# Designing a minibinder against a HEAT repeat protein

The binder covers a mostly helical surface of a HEAT repeat protein from Eubacteriales, where charged and polar side chains lie among hydrophobic ones. Every structure and outcome here is a computational prediction, untested by experiment.

Target sequence: MNKEFAVNFLKKYQPMPSDNILSEELINQYDLVRKYFLNNPDEECIPLLLNSFGEYDGMGVYQLLEDVLLKFKHDKVVVHLKQSLKNKYNGVRYWSAQIASSFPDEVLINPLEELLYSPQQDIRLAAISALSSIDDGKVIKIIVNHLNNEKDSDAVEFINMVLEDLSNK

Starting binder, 66 residues: MRFRREDFEGLSQEQLLVLYEEAREAADKAKSPLRKAMLGYILRKLERMFANPETAIKKLERLLER

Backbone model:
Amino acid sequence: MNKEFAVNFLKKYQPMPSDNILSEELINQYDLVRKYFLNNPDEECIPLLLNSFGEYDGMGVYQLLEDVLLKFKHDKVVVHLKQSLKNKYNGVRYWSAQIASSFPDEVLINPLEELLYSPQQDIRLAAISALSSIDDGKVIKIIVNHLNNEKDSDAVEFINMVLEDLSNK
Amino acid sequence: MRFRREDFEGLSQEQLLVLYEEAREAADKAKSPLRKAMLGYILRKLERMFANPETAIKKLERLLER
Repeated sequence: MNKEFAVNFLKKYQPMPSDNILSEELINQYDLVRKYFLNNPDEECIPLLLNSFGEYDGMGVYQLLEDVLLKFKHDKVVVHLKQSLKNKYNGVRYWSAQIASSFPDEVLINPLEELLYSPQQDIRLAAISALSSIDDGKVIKIIVNHLNNEKDSDAVEFINMVLEDLSNK
Repeated sequence: MRFRREDFEGLSQEQLLVLYEEAREAADKAKSPLRKAMLGYILRKLERMFANPETAIKKLERLLER
């Protein structure tokens, strides 16, 4: 495995296929690319990885990508997270929101707030969780305003749990 | 479910690692988006409580490695 092969692999899969058509062979190759950049950090991989996520879990591999991104300085990741949170693909938005929880930054508030309008419950919950990590006076108001419009009873339960936790800070 | 900071205060780093691993395993097995989100939120809270998260994760990995 070398950089040229790993970069070309990621460029081909922007994003990876959804789990329902994802092969074991393809996700195993993606995992080798993840391991390559984990051991050979290169900033070129940041936007490529962030925009690579297919829909759902990638057979448990997608959750491991955060460790690669944590190799880089905060500002180097955040600039690309701001973009990938606005991606048209559900998998990219979902995993970008999950990763955003480890890179709290006020510049991510607006793209995360936009995810609260997603028709997908899991994306809305991921956005609430990521917003809750940002130490900014606007966050509680944004979450409360969304709670007033949230119609899913499970989402309401999660949001109330988050707001209760934030009130104890 | 209600989370309070004092629920985790006074726990040793080893006790926090056990709770972290149990929550991670539960999250991996969770079927519903709600349960995944709640467990994920708890995991993030536990990560912030470790004095050195990278060291704590490495200690857990060593304990589980065979």

At the start, the binder relies mainly on helix 3. Its Leu34, Ala37, Met38 and Tyr41 gather around target Phe158, Arg44 forms a salt bridge with target Glu66, and Tyr41 and Lys45 engage target Asp165.

Each step makes replacements in the binder and is compared with the best design so far. They arrive in pairs, so neither can take sole credit or blame.

## Step 1: p.Arg4Ser + p.Gly40Arg

Problem: What happens when a loop loses an arginine and helix 3 acquires one?

Solution: The design is predicted to bind better, and both replacements carry forward. Gly40 had no steady contact, whereas Arg40 hydrogen-bonds to target Gln63 and rests against Trp95. The pose shifts, and binder Arg24 now meets target Gln63, Glu66 and Asp67. Position 4 makes no lasting contact either way, so the new arginine interactions probably explain the gain.

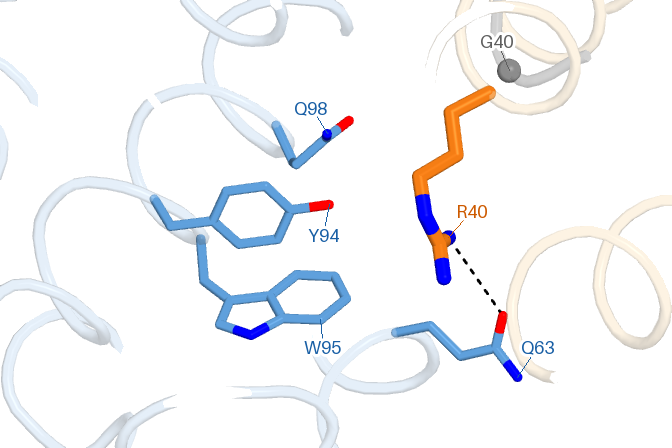
Binder p.Gly40Arg near target Gln63 and Trp95, with the old side chain gray, the new one orange and target residues blue. Only one of the repeated predictions is pictured each time, with dashes for its possible hydrogen bonds; only those that persist from model to model count as bonds in the text.

## Step 2: p.Arg2Asn + p.Arg40Glu

Problem: What if a loop arginine becomes asparagine and position 40 reverses its charge?

Solution: A large predicted loss rules the pair out. Position 2 only grazes target Glu164, before and after. Glu40 loses hold of target Gln63 and Trp95, and binder Arg24 loses its contacts too. A carboxylate probably suits this acidic neighborhood poorly.

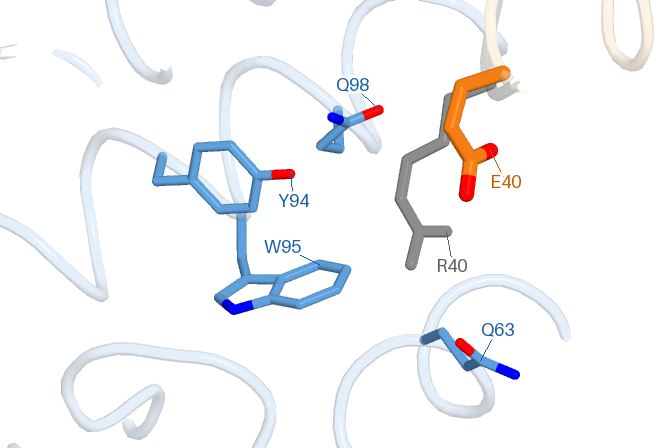
Binder p.Arg40Glu with target Gln63, Trp95 and Gln98.

## Step 3: p.Arg24Gln + p.Arg66Gln

Problem: How does glutamine fare in place of arginine in helix 2 and at the C-terminus?

Solution: The design is predicted to bind far worse and is dropped. No reliable pose emerges, so its contacts cannot be read. Binder Arg66 had no steady partner, making the removal of Arg24's salt bridges to target Glu66 and Asp67 the likelier cause.

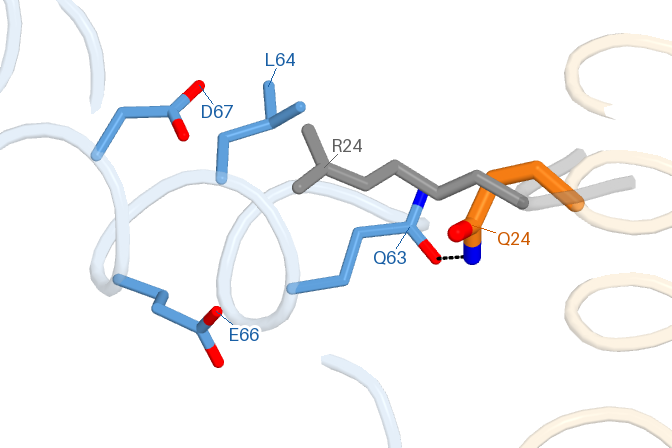
Binder p.Arg24Gln with target Gln63, Glu66 and Asp67.

## Step 4: p.Arg24Glu + p.Asp28Ser

Problem: What follows when helix 2 gains an acid at one position and loses one at another?

Solution: This is predicted to diminish binding sharply, and neither replacement stays. Ser28 removes a like-charge encounter with target Asp57 but hardly touches anything. Glu24 finds no steady partner, and the pose shifts. Repulsion from target Glu66 and Asp67 plausibly outweighs any relief at position 28.

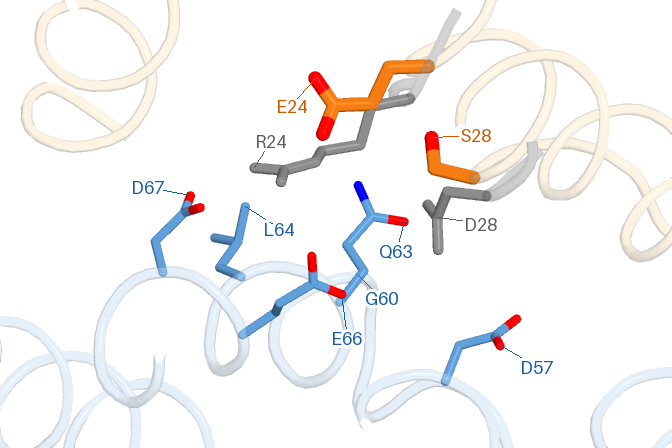
Binder p.Arg24Glu + p.Asp28Ser with target Asp57, Glu66 and Asp67.

## Step 5: p.Arg40Thr + p.Arg44Asn

Problem: What do short polar side chains do in the middle of helix 3?

Solution: They bring a predicted loss and are discarded. Thr40 gives up target Gln63 and Trp95, merely brushing Gln98. Asn44 loses the salt bridge to target Glu66 and the hydrogen bond to Ser102. Both seem to lack arginine's reach.

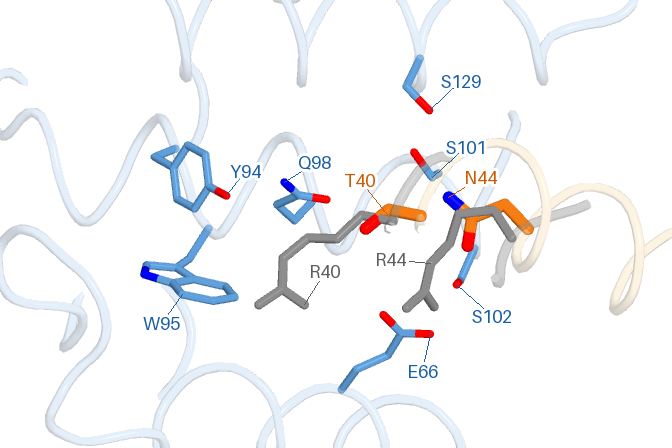
Binder p.Arg40Thr + p.Arg44Asn with target Glu66, Trp95 and Ser102.

## Step 6: p.Glu25Lys + p.Lys45Leu

Problem: How does the design respond when helix 2 gains a lysine and helix 3 trades one for leucine?

Solution: It is predicted to bind worse, so the step 1 design stands. Leu45 avoids the like charge of target Lys169 but cannot keep the salt bridge to Asp165. Position 25 has no steady target contact in either form, yet binder Arg24 loses its salt bridges, which may add to the cost.

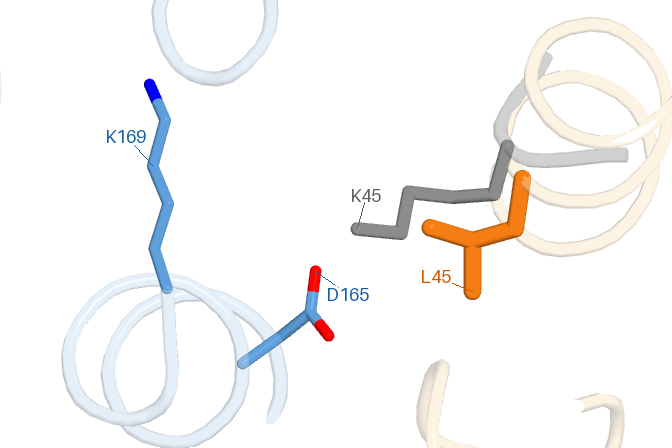
Binder p.Lys45Leu with target Asp165 and Lys169.

## Step 7: p.Asp28Ala + p.Leu34Lys

Problem: What comes of alanine in helix 2 and lysine early in helix 3?

Solution: Predicted binding is about unchanged, and the pair is not adopted. Ala28 removes the charge beside target Asp57 but makes only faint contact. Lys34 forms salt bridges with target Asp154 and Glu157 while giving up leucine's packing on Phe158. Binder Arg24 also lets go of target Glu66, so gains and losses may cancel.

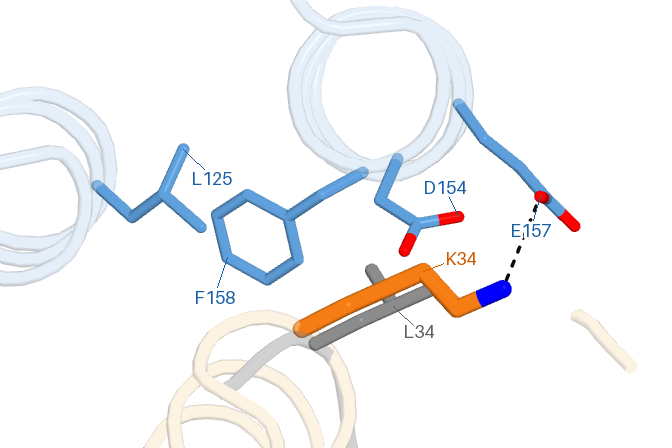
Binder p.Leu34Lys with target Asp154, Glu157 and Phe158.

## Step 8: p.Glu25Lys + p.Met38Phe

Problem: What if that helix 2 lysine comes with an aromatic ring in helix 3?

Solution: The predicted loss is large, and the pair is set aside. Phe38 keeps methionine's contacts with target Phe158 and Met161 but loses Glu157; a rigid ring may fit less well than a flexible chain. Lys25 again has no steady partner, and binder Arg24 again loses its salt bridges, so Lys25 may act indirectly.

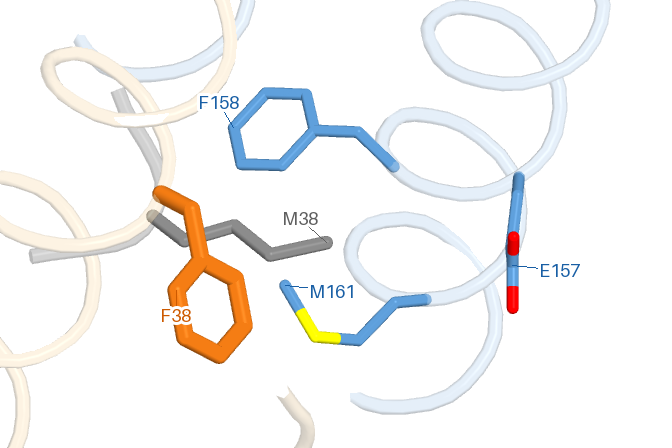
Binder p.Met38Phe with target Glu157, Phe158 and Met161.

## Step 9: p.Arg5Ile + p.Glu47Arg

Problem: What is the effect of isoleucine in helix 1 and a charge reversal late in helix 3?

Solution: The pair is predicted to boost binding, giving a new best design so far. Glu47 sat near the like-charged target Glu66; Arg47 forms a salt bridge with it and leans on target Leu70. Binder Arg24 and Arg44 surrender their own bridges to that glutamate. With no steady contact at position 5 before or after, relief of repulsion is a plausible explanation.

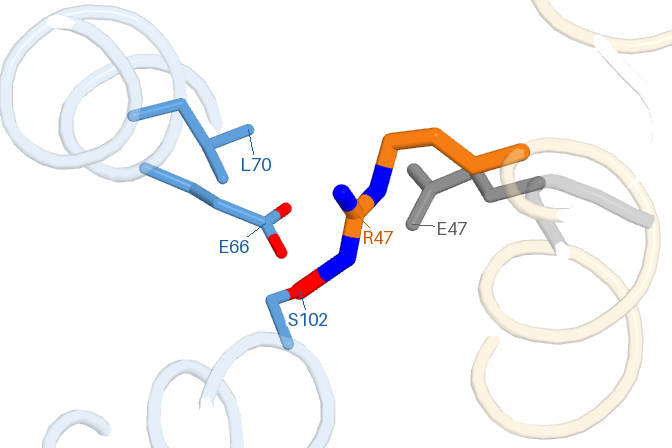
Binder p.Glu47Arg with target Glu66 and Leu70.

## Step 10: p.Arg24Gln + p.Glu61Ala

Problem: On this background, how do glutamine in helix 2 and alanine in helix 4 fare?

Solution: The design is predicted to bind worse and goes no further. Gln24 still touches target Gln63 but loses Leu64 and the salt bridge to Asp67. Ala61 no longer reaches target Leu38. Both shortened side chains give up contacts, so both may contribute.

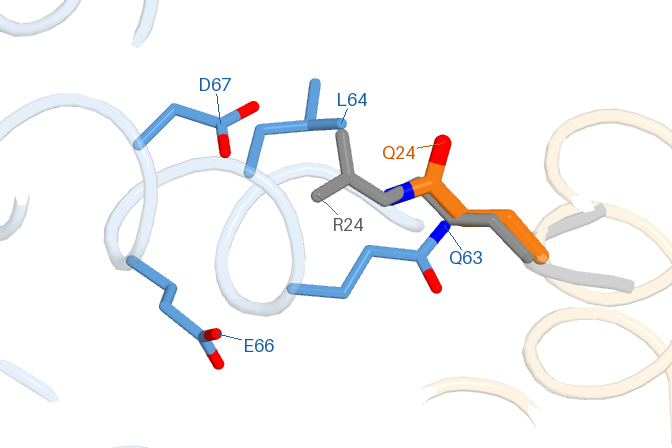
Binder p.Arg24Gln with target Gln63, Leu64 and Asp67.

## Step 11: p.Arg24Gln + p.Lys45Asn

Problem: What happens when amides replace positive charges in helices 2 and 3?

Solution: The result is a predicted loss, leaving the step 9 design in place. Neutral Gln24 and Asn45 cannot form salt bridges with target Asp67 and Asp165, respectively. Binder Arg40 picks up target Asp57 and Tyr94, apparently too little to compensate.

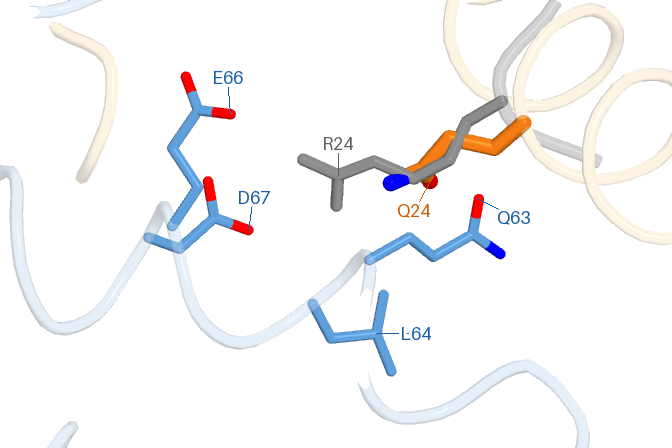
Binder p.Arg24Gln beside target Gln63 and Asp67.

## Step 12: p.Arg24Tyr + p.Ile57Asp

Problem: What do tyrosine in helix 2 and aspartate in helix 4 bring?

Solution: They are predicted to diminish binding and are not retained. Tyr24 packs against target Gln63 and Leu64 and hydrogen-bonds to the Gln63 backbone, but the salt bridge to Asp67 is gone. Binder Ile57 lay against target Asp67 and Leu70; its replacement puts a negative charge near Asp67. That target acid thus trades attraction for likely repulsion.

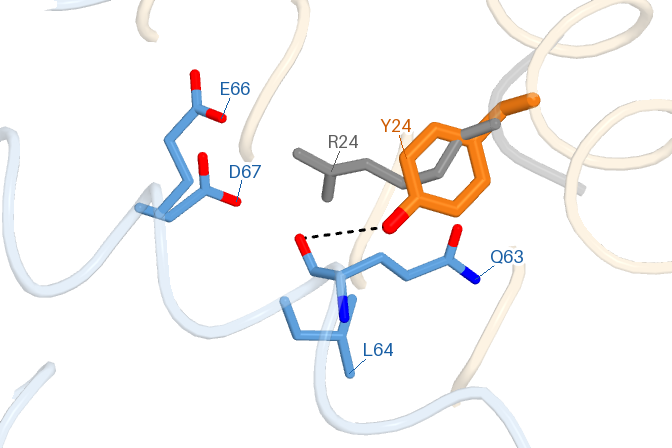
Binder p.Arg24Tyr with target Gln63, Leu64 and Asp67.

## Step 13: p.Asp28Phe + p.Arg47Gln

Problem: What follows from phenylalanine in helix 2 and glutamine late in helix 3?

Solution: A predicted gain makes this the best design so far. Where Asp28 faced a like charge, Phe28 lies across the target loop at Asp57, Met59 and Gly60. Gln47 exchanges arginine's salt bridge and packing for hydrogen bonds to target Glu66 and Ser102, and binder Arg44 regains its bridge to Glu66. Position 47 therefore seems not to require a positive charge.

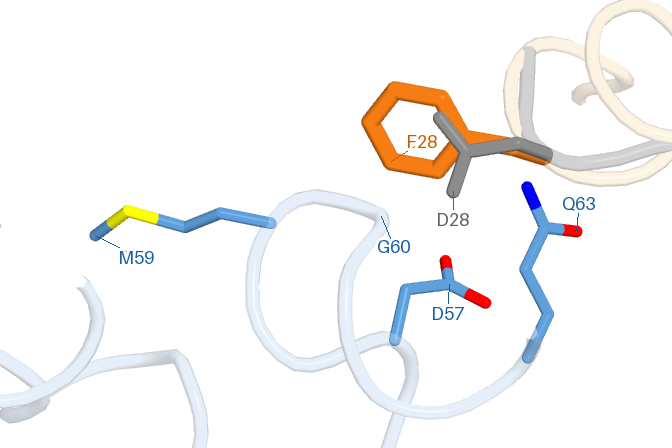
Binder p.Asp28Phe with target Asp57, Met59 and Gly60.

## Step 14: p.Tyr20Ser + p.Phe28Leu

Problem: How does helix 2 fare with smaller side chains in place of these aromatic rings?

Solution: The design is predicted to bind much worse, so both rings stay. Ser20 loses tyrosine's hydrogen bond to target Glu66. Leu28 still meets target Asp57 and Gly60 but misses Met59. Reach may matter at both positions.

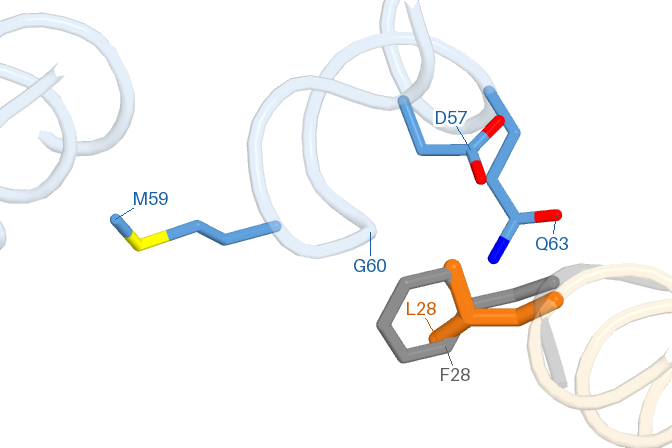
Binder p.Phe28Leu with target Asp57, Met59 and Gly60.

## Step 15: p.Arg40Phe + p.Ile57Ala

Problem: What results from phenylalanine in helix 3 and alanine in helix 4?

Solution: A large predicted loss results, and the pair is dropped. Phe40 packs against target Gln63, Trp95 and Gln98 but cannot supply arginine's hydrogen bond to Gln63. Ala57 loses isoleucine's contacts with target Asp67 and Leu70. The ring's packing apparently cannot cover these losses.

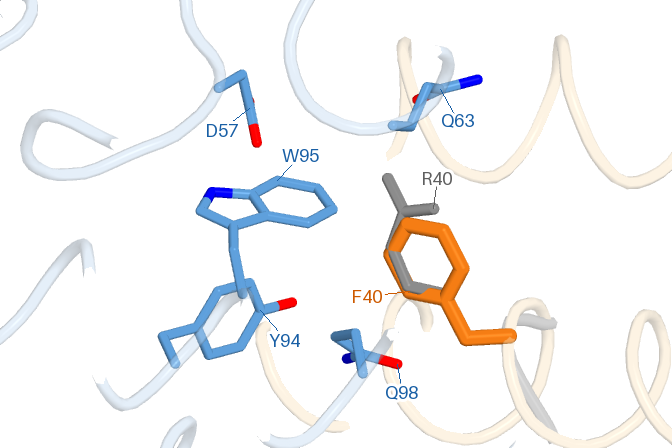
Binder p.Arg40Phe with target Gln63, Trp95 and Gln98.

## Step 16: p.Arg40Leu + p.Tyr41Ile

Problem: What if these neighbors in helix 3 both become branched and aliphatic?

Solution: Predicted binding is far worse, and neither replacement is kept. The pose is too uncertain to interpret. Tyr41 had spanned target Ser129, Phe158, Met161 and Val162 while hydrogen-bonding to Asp165, and Arg40 had bonded to target Gln63. The new side chains are shorter and offer no hydrogen bonds, which may explain the result.

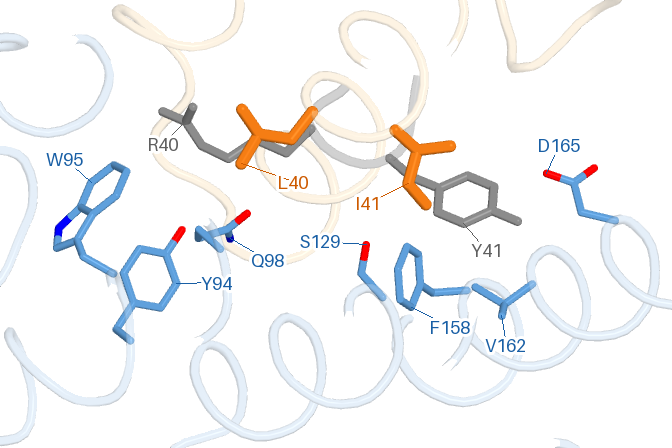
Binder p.Arg40Leu + p.Tyr41Ile with target Trp95, Phe158 and Asp165.

## Step 17: p.Ala37Phe + p.Lys45Gln

Problem: How does helix 3 respond to a larger residue at 37 and a neutral one at 45?

Solution: The pair is predicted to diminish binding greatly and is discarded. The binder has no dependable placement. Ala37 had nestled against target Leu125 and Phe158, where a ring may not fit, and Gln45 lacks the charge that paired with target Asp165.

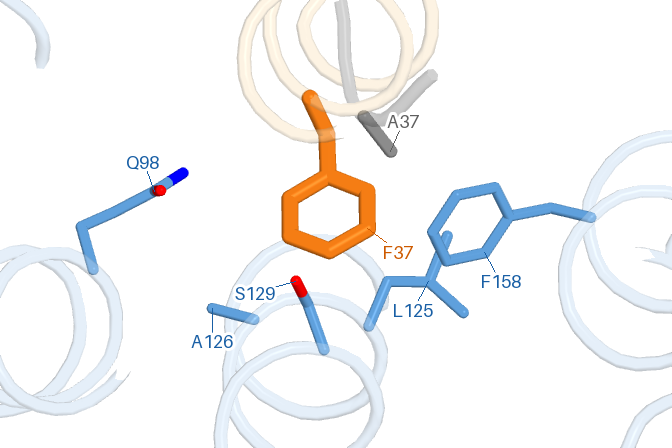
Binder p.Ala37Phe with target Leu125 and Phe158.

## Step 18: p.Leu34Phe + p.Glu61Phe

Problem: What does phenylalanine do early in helix 3 and in helix 4?

Solution: The design is predicted to bind worse, so the step 13 design remains. Phe34 keeps leucine's contacts with target Asp154 and Phe158 and adds Glu157. Phe61 loses glutamate's salt bridge to target Arg34 and its packing on target Leu38. Other helix 4 contacts also slip, suggesting the cost lies there.

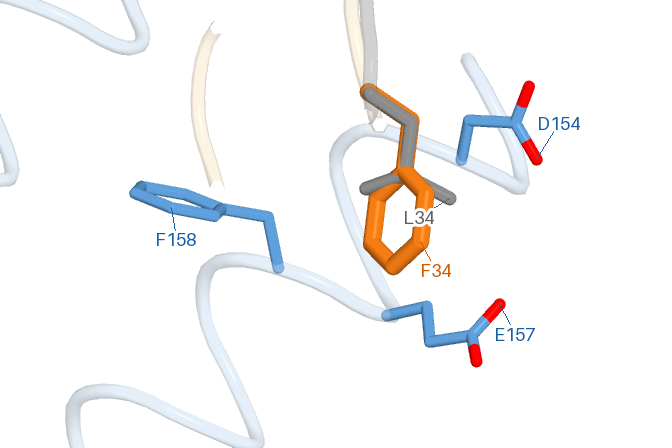
Binder p.Leu34Phe with target Asp154, Glu157 and Phe158.

## Step 19: p.Tyr20Asp + p.Arg40Leu

Problem: What comes of aspartate in helix 2 and leucine in helix 3?

Solution: The predicted loss is large, and neither carries forward. Asp20 loses the hydrogen bond to target Glu66 and carries the same charge as that residue. Leu40 gives up target Gln63 and Trp95, only skimming Tyr94 and Gln98. Binder Arg24 and Gln47 lose contacts too, suggesting the polar network loosens as a whole.

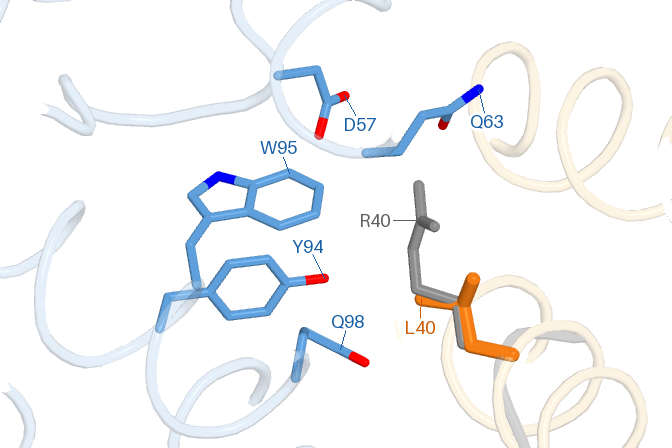
Binder p.Arg40Leu with target Gln63, Tyr94, Trp95 and Gln98.

## What the target wants from a binder

The best design overall comes from step 13 and carries p.Arg4Ser + p.Arg5Ile + p.Asp28Phe + p.Gly40Arg + p.Arg47Gln, with the original Glu47 having passed through arginine. It is predicted to bind far better than the start, and its modelled interface is confident.

Final binder: MRFSIEDFEGLSQEQLLVLYEEAREAAFKAKSPLRKAMLRYILRKLQRMFANPETAIKKLERLLER

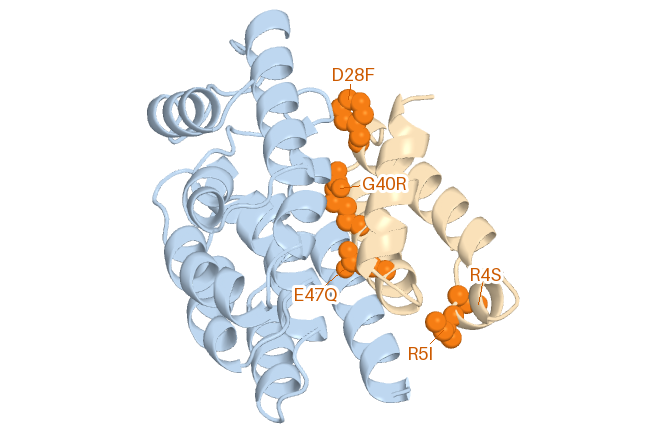
The final complex, with the target pale blue, the binder pale orange and side chains that differ from the start as orange spheres.

The predictions favor long, positive side chains facing the target's acids: binder Arg24 at Asp67, Arg44 at Glu66 and Lys45 at Asp165. They favor arginine at binder position 40, where it both hydrogen-bonds to target Gln63 and packs on Trp95. Binder Tyr20 and Gln47 add neutral hydrogen bonds to target Glu66.

Around target Phe158, they favor the binder's small Ala37, flexible Met38 and aromatic Tyr41, with Leu34 at a seemingly more tolerant edge. Binder Phe28 covers the target loop at Met59. In helix 4, Ile57 packs against target Leu70, and Glu61 pairs with target Arg34.

Although no replacement is tested alone, the pattern argues against acids at binder positions 20, 24, 28, 40, 47 and 57, extra bulk at 37 or 38, and trading away the side chains that reach the target's polar groups.